The target is a DUF1579 domain-containing protein from an Acidobacteriota bacterium.

Target sequence: MTRLILALTMALFALPATTSTEEEAQLKGSGVLNRYLGTWQARTVMSPTKLVPREYDETATQEVKWVLSNHYLEVTSIGESQDSRDMINYADGSYHRFNFTSEGDSSYWIGDWQDDRQTMVWKMDLGIISGLLTEHFLSTDEIDVTLVLRDAAGNIIIQAQTTQSRTETQ

Starting minibinder: MDLKELAKSKMKEVQKMIDDGEDPEDIFKFLQKQYKKLKELAEDDDDDEDVLELLQEFKQVVSIFRRIVRFRRRNR

Co-folded model of the target and the binder:
Amino acid sequence: MTRLILALTMALFALPATTSTEEEAQLKGSGVLNRYLGTWQARTVMSPTKLVPREYDETATQEVKWVLSNHYLEVTSIGESQDSRDMINYADGSYHRFNFTSEGDSSYWIGDWQDDRQTMVWKMDLGIISGLLTEHFLSTDEIDVTLVLRDAAGNIIIQAQTTQSRTETQ
Amino acid sequence: MDLKELAKSKMKEVQKMIDDGEDPEDIFKFLQKQYKKLKELAEDDDDDEDVLELLQEFKQVVSIFRRIVRFRRRNR
């Protein structure tokens, strides 16, 4: 009788703890995305590459907010040459970023948060082209961003550096 | 020909065009033409998830080269 009571009690405690742990991991992962919230001024310098042999320097403004009942982070970017919208969430242990531009382009990136470096690392792999987008949170108000796209031979085909600075928030 | 092998073959051709220093606008036109062809061929084989995935990857490569061409045009 005593052994049966103990075994039943242990099973009941294990079930709630397992569920709570999964919910805690989801909240923690999703909570990292709060770092993006607000408005930002972004300045991008694109370095010359074989395919784009000239330097480019552009600015954009960004607004970031939770949408769709807080299931997605929406990044709206209005730039000098194009606009874009990103939808970001955390699901199944990783971050997902869908990018859409005013030129009809789209891309998909998988992210990994590196807490010890305060850095989000986004990756894209299309076989012939691979992409690495790194967002280093220098402070609550400043993000250094590096973008590198490579071909299958490892040559850099696009390379850019962005500095994001938080503006007055609402 | 297997659509997956065709798509991979076209991507190898793109890498050779890059290695040979071909004009990015010509690479973009090649990609657009091949993507349209691959989509048409895939309409008869629309239940293969691997083919659909390769088409989506190909579309993203087309999008990357569209961006490259736009950057080059803005500074002419």

All structures here are predicted, and every effect on binding is a computational judgment of the modelled interface, not a measurement.

## D19N and P24H

Do D19N and P24H together make a better binder than the starting design? No, the variant is predicted to be far poorer.

The binder's D19 sits near a like charge, the target's D151, and asparagine removes that mismatch while only grazing the target. On the second helix, P24 rests against the target's L51; histidine touches both L51 and V52 and hydrogen-bonds to the L51 backbone. But the binder's I64 and I68 lose their packing against L149 and L51, respectively. That may outweigh the gains, though neither mutation can be blamed alone.

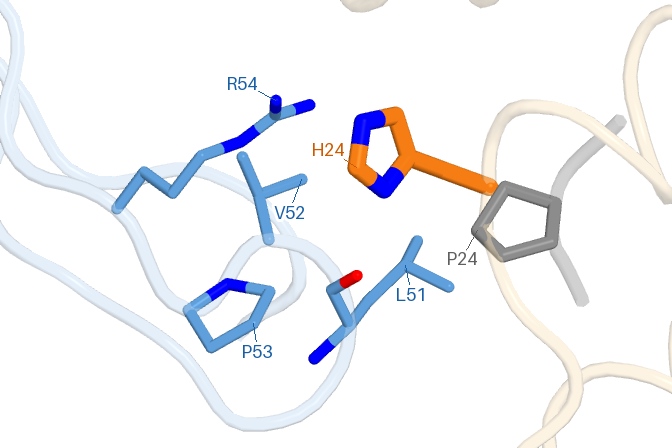
P24H beside the target's L51, V52, P53 and R54, with the old side chain in gray, the new one in orange and target residues in blue. Each close-up shows one of several predicted models, with close polar atoms joined by dashes; only those that persist from model to model count as bonds in the text.

## R74L

Does R74L gain or lose affinity? Neither, the prediction says, so the starting design stays.

In the binder's tail, R74 makes a salt bridge with the target's E58 and a hydrogen bond to S81. Leucine can make neither and just brushes the target's Y56 and S81. These polar links seem dispensable, perhaps because water competes for them.

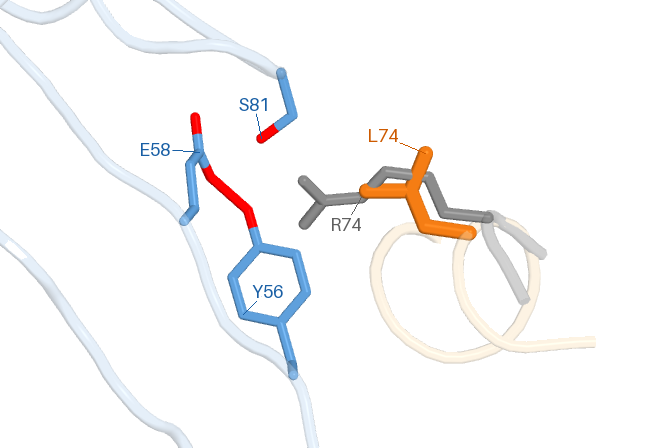
R74L with the target's Y56, E58 and S81.

## Q15F and I64F

Is the pairing of Q15F and I64F helpful or harmful? It is predicted to be very harmful.

On the first helix, Q15 hydrogen-bonds to the target's D151 and the backbone of A152. On the third, I64 nestles against the target's I129 and L149. Phenylalanine cannot replace those hydrogen bonds and may be too bulky at 64. The variant cannot be placed reliably on the target, so both explanations remain guesses.

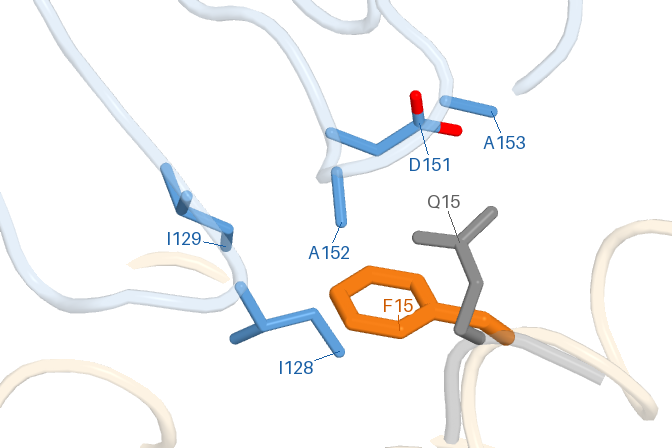
Q15F, with the variant laid onto the earlier design's pose, near the target's I128, D151 and A152.

## V61M and F71V

Do V61M and F71V improve the binder? No, the modelled binding is much weaker.

The binder's V61 touches the target's L126 and I128, while methionine trades L126 for I129. Valine at 71 still meets the target's M46 and Y56, but offers less surface than a phenylalanine ring. The binder's V14 also leaves I128, and its Q60 loses a hydrogen bond to the Y108 backbone. Either mutation, or both, could be loosening the fit.

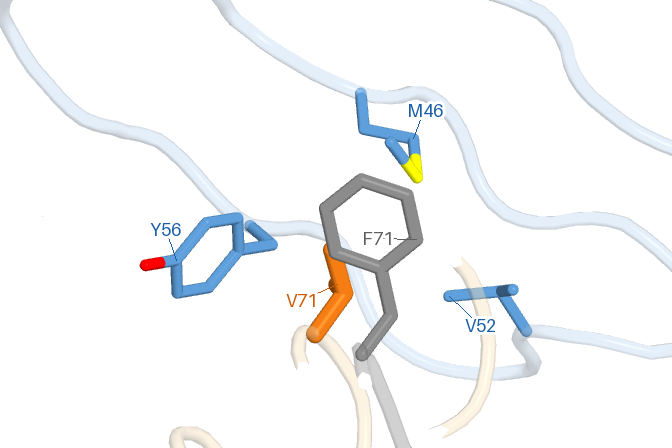
F71V with the target's M46, V52 and Y56.

## E57K

Does affinity rise or fall with E57K? It is predicted to rise, and this variant becomes the best design so far.

Glutamate and lysine at this third-helix position both lie against the target's L126, and no new salt bridge appears, so the contacts don't explain the gain. A positive charge may simply suit a surface carrying acidic residues such as the target's D125.

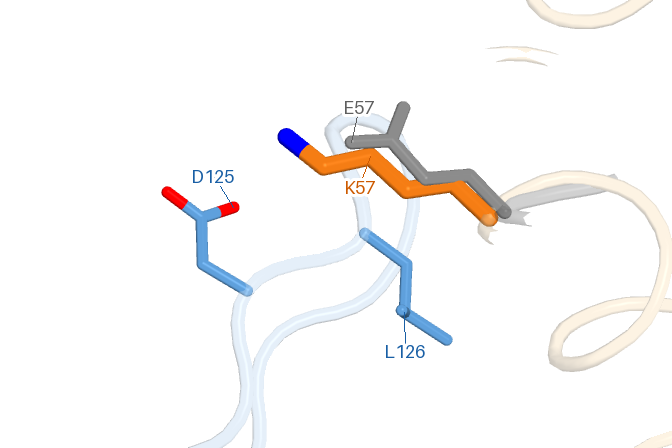
E57K beside the target's D125 and L126.

## I64V

Does I64V help or hurt the complex? The computed effect is roughly neutral, and I64 stays.

Valine is one carbon smaller than isoleucine, yet keeps the contacts with the target's I129 and L149. This hydrophobic patch seems content with either branched side chain.

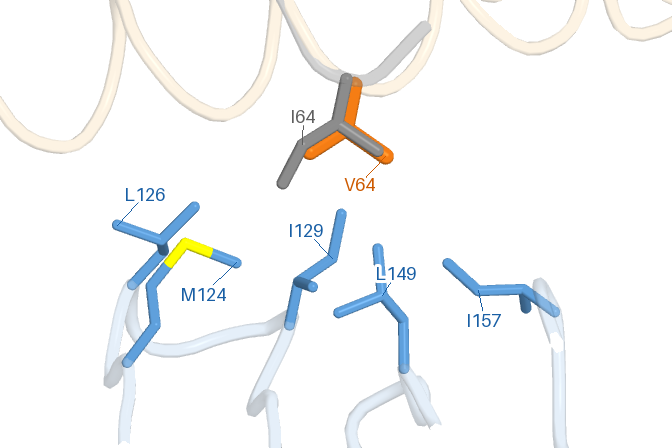
I64V among the target's M124, L126, I129, L149 and I157.

## R72P

Is the R72P variant a better binder than the best design so far? No, it is predicted to be poorer.

Near the end of the binder's third helix, R72 hydrogen-bonds to the backbone of the target's L51. Proline gives that up and leans on Y56 instead. The binder's I64 and I68 again lose L149 and L51. Proline tends to disrupt helices, so it may be shifting this one on the target.

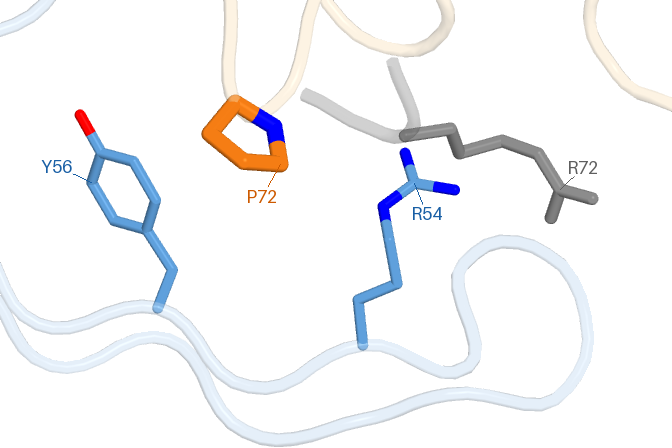
R72P, with the old binder laid onto the new pose, near the target's R54 and Y56.

## N75E

Does N75E gain or lose affinity? The prediction shows no real change, so it is not kept.

The binder's N75 already hydrogen-bonds to the target's R54 through a backbone contact. Glutamate also hydrogen-bonds there and adds a salt bridge with R54. The charges match, but a pairing at the end of a presumably mobile tail may be worth little.

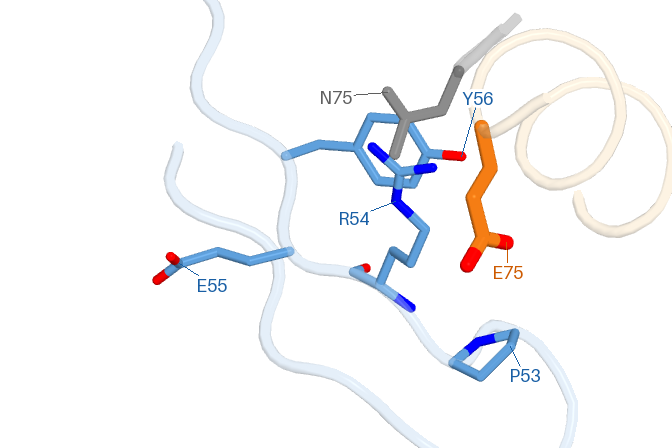
N75E with the target's P53, R54, E55 and Y56.

## V61I and S63A

Are V61I and S63A helpful or harmful together? They are predicted to help, and both join E57K in the best design so far.

Isoleucine at 61 keeps valine's contacts with the target's L126 and I128 and also reaches I129, whereas the earlier methionine let go of L126. Alanine at 63 sits against the target's D105 as serine did, and generally favors a helix more. Nearby, the binder's R67 trades its salt bridge with D105 for contacts with S81 and Q82, and its R70 pairs with E103. Fuller packing and a steadier helix are both plausible, but their shares cannot be separated.

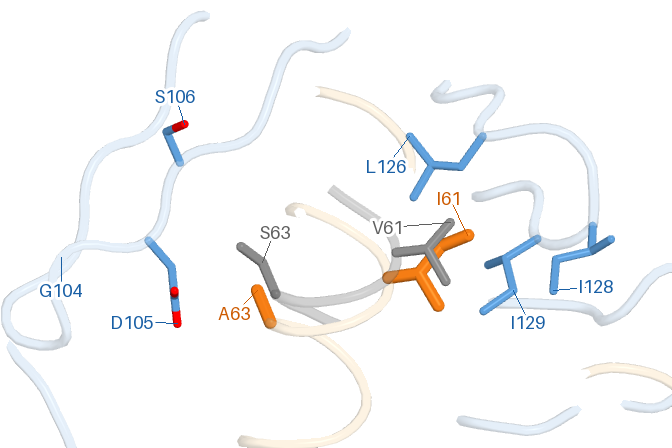
V61I and S63A with the target's D105, L126, I128 and I129.

## R66K and N75L

Do R66K and N75L make a better binder? No, the variant is predicted to be on par and is set aside.

On the binder's third helix, lysine preserves R66's salt bridge with the target's D105 and adds a hydrogen bond to the E103 backbone. N75 has no lasting contact in the best design so far, and leucine rests on the target's R54 without evident benefit.

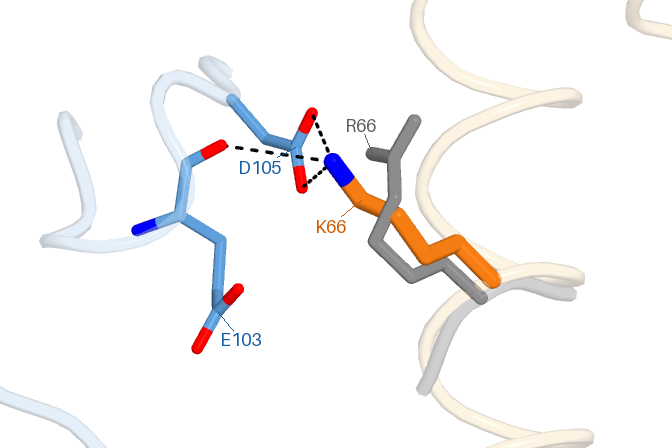
R66K beside the target's E103 and D105.

## L54A and R66K

Does affinity move when L54A accompanies R66K? No gain or loss is expected, so neither is kept.

The binder's position 54, on the third helix, makes no consistent target contact as leucine or alanine. K66 again holds the target's D105 and E103. The binder's R67 loses S81 and Q82, apparently at little cost.

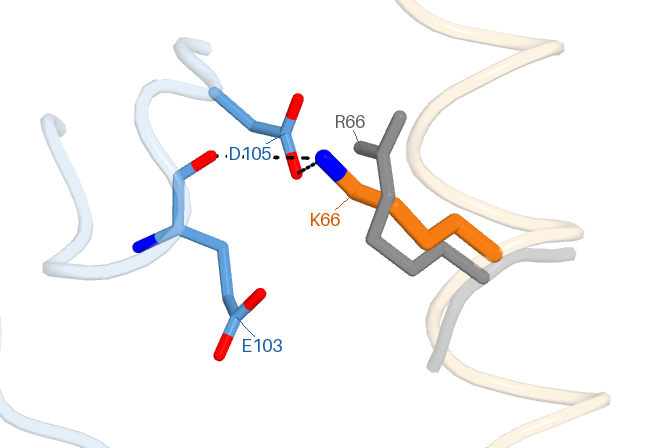
R66K, from the variant with L54A, near the target's E103 and D105.

## K29A and R66K

Do K29A and R66K help or harm the complex? In the model they do neither, and the best design so far stands.

Position 29, on the binder's second helix, stays clear of the target before and after. K66 again preserves the salt bridge with the target's D105, suggesting that either positive side chain will do.

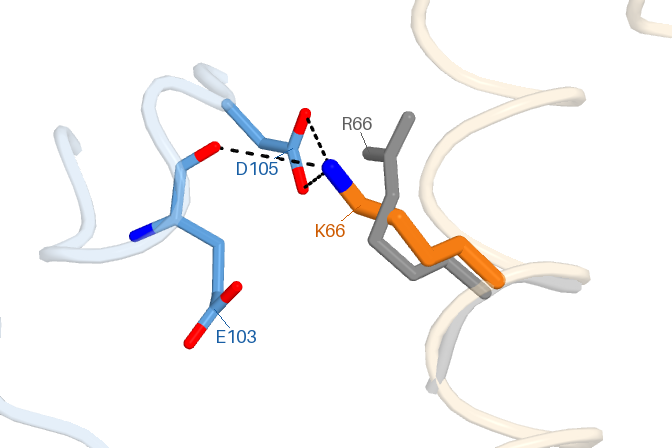
R66K, from the variant with K29A, near the target's E103 and D105.

## R66K and R70K

Is the binder better with both R66K and R70K? No, it is predicted to bind about as well, so the arginines remain.

K66 behaves as before. At 70, lysine keeps the salt bridge with the target's E103 but drops arginine's hydrogen bond to the S81 backbone. Charge may matter more here than exact shape.

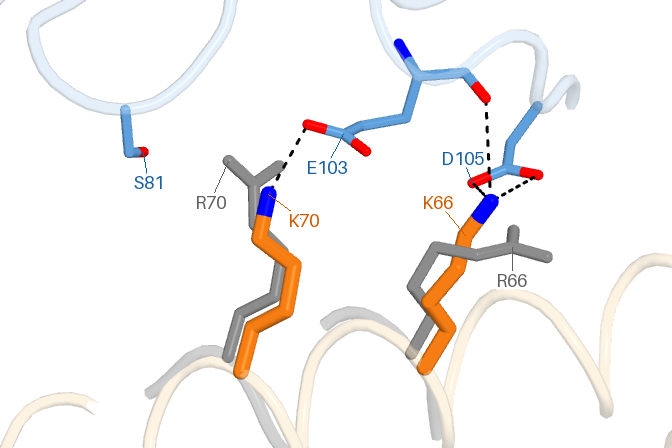
R66K and R70K with the target's S81, E103 and D105.

## I18M

Does I18M raise or lower affinity? Predicted affinity holds steady, and I18 stays.

On the first helix, I18 hydrogen-bonds through its backbone to the target's K50. With methionine, that bond gives way to packing against the target's D151, seemingly an even trade.

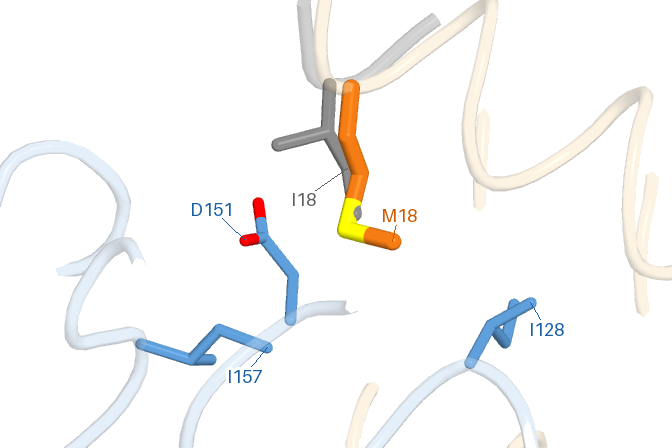
I18M near the target's I128, D151 and I157.

## K12D and N75L

Are K12D and N75L helpful or harmful? Together they are computed to be about neutral and are not adopted.

K12, on the binder's first helix, has no stable target contact, and aspartate only skims the target's I128. L75 again lies on the target's R54. Both positions appear peripheral.

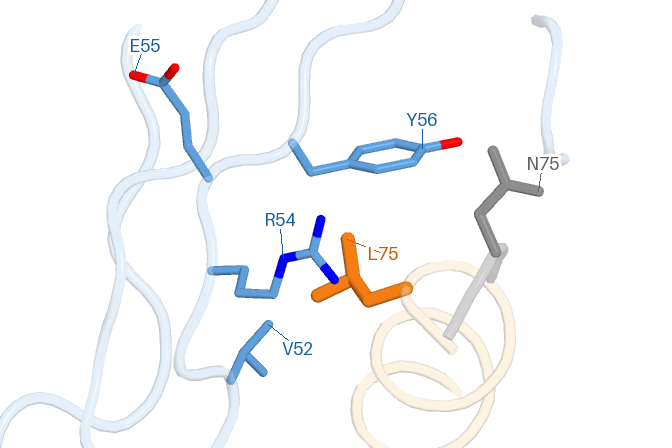
N75L with the target's V52, R54, E55 and Y56.

## What this target wants

The best design overall carries E57K, V61I and S63A, and is predicted to bind better than the start, with a confidently modelled interface.

Final sequence: MDLKELAKSKMKEVQKMIDDGEDPEDIFKFLQKQYKKLKELAEDDDDDEDVLELLQKFKQIVAIFRRIVRFRRRNR

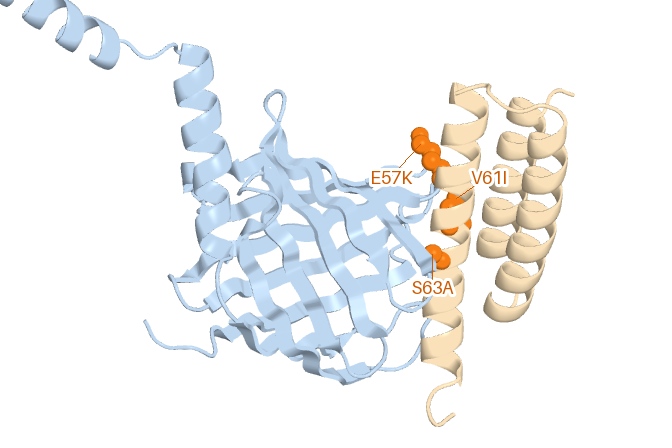
The final complex, with the target in pale blue, the binder in pale orange and side chains that differ from the start as orange spheres.

The predictions favor a hydrophobic face on the binder's third helix: isoleucine at 61 against the target's L126, I128 and I129, isoleucine or valine at 64 against I129 and L149, and I68 against L51, V52 and I158. The binder's F71 covers the target's M46 and Y56, while its M11, V14 and Q15 hold the region around I128 and D151.

Around that face, they favor lysine over glutamate at binder position 57, alanine at 63 alongside I61, and arginine or lysine at 66 and 70, facing the target's D105 and E103. Tail positions 74 and 75 look tolerant.

They argue against proline at 72 and against the pairs D19N with P24H, Q15F with I64F, and V61M with F71V, although any one member of a pair might be harmless alone.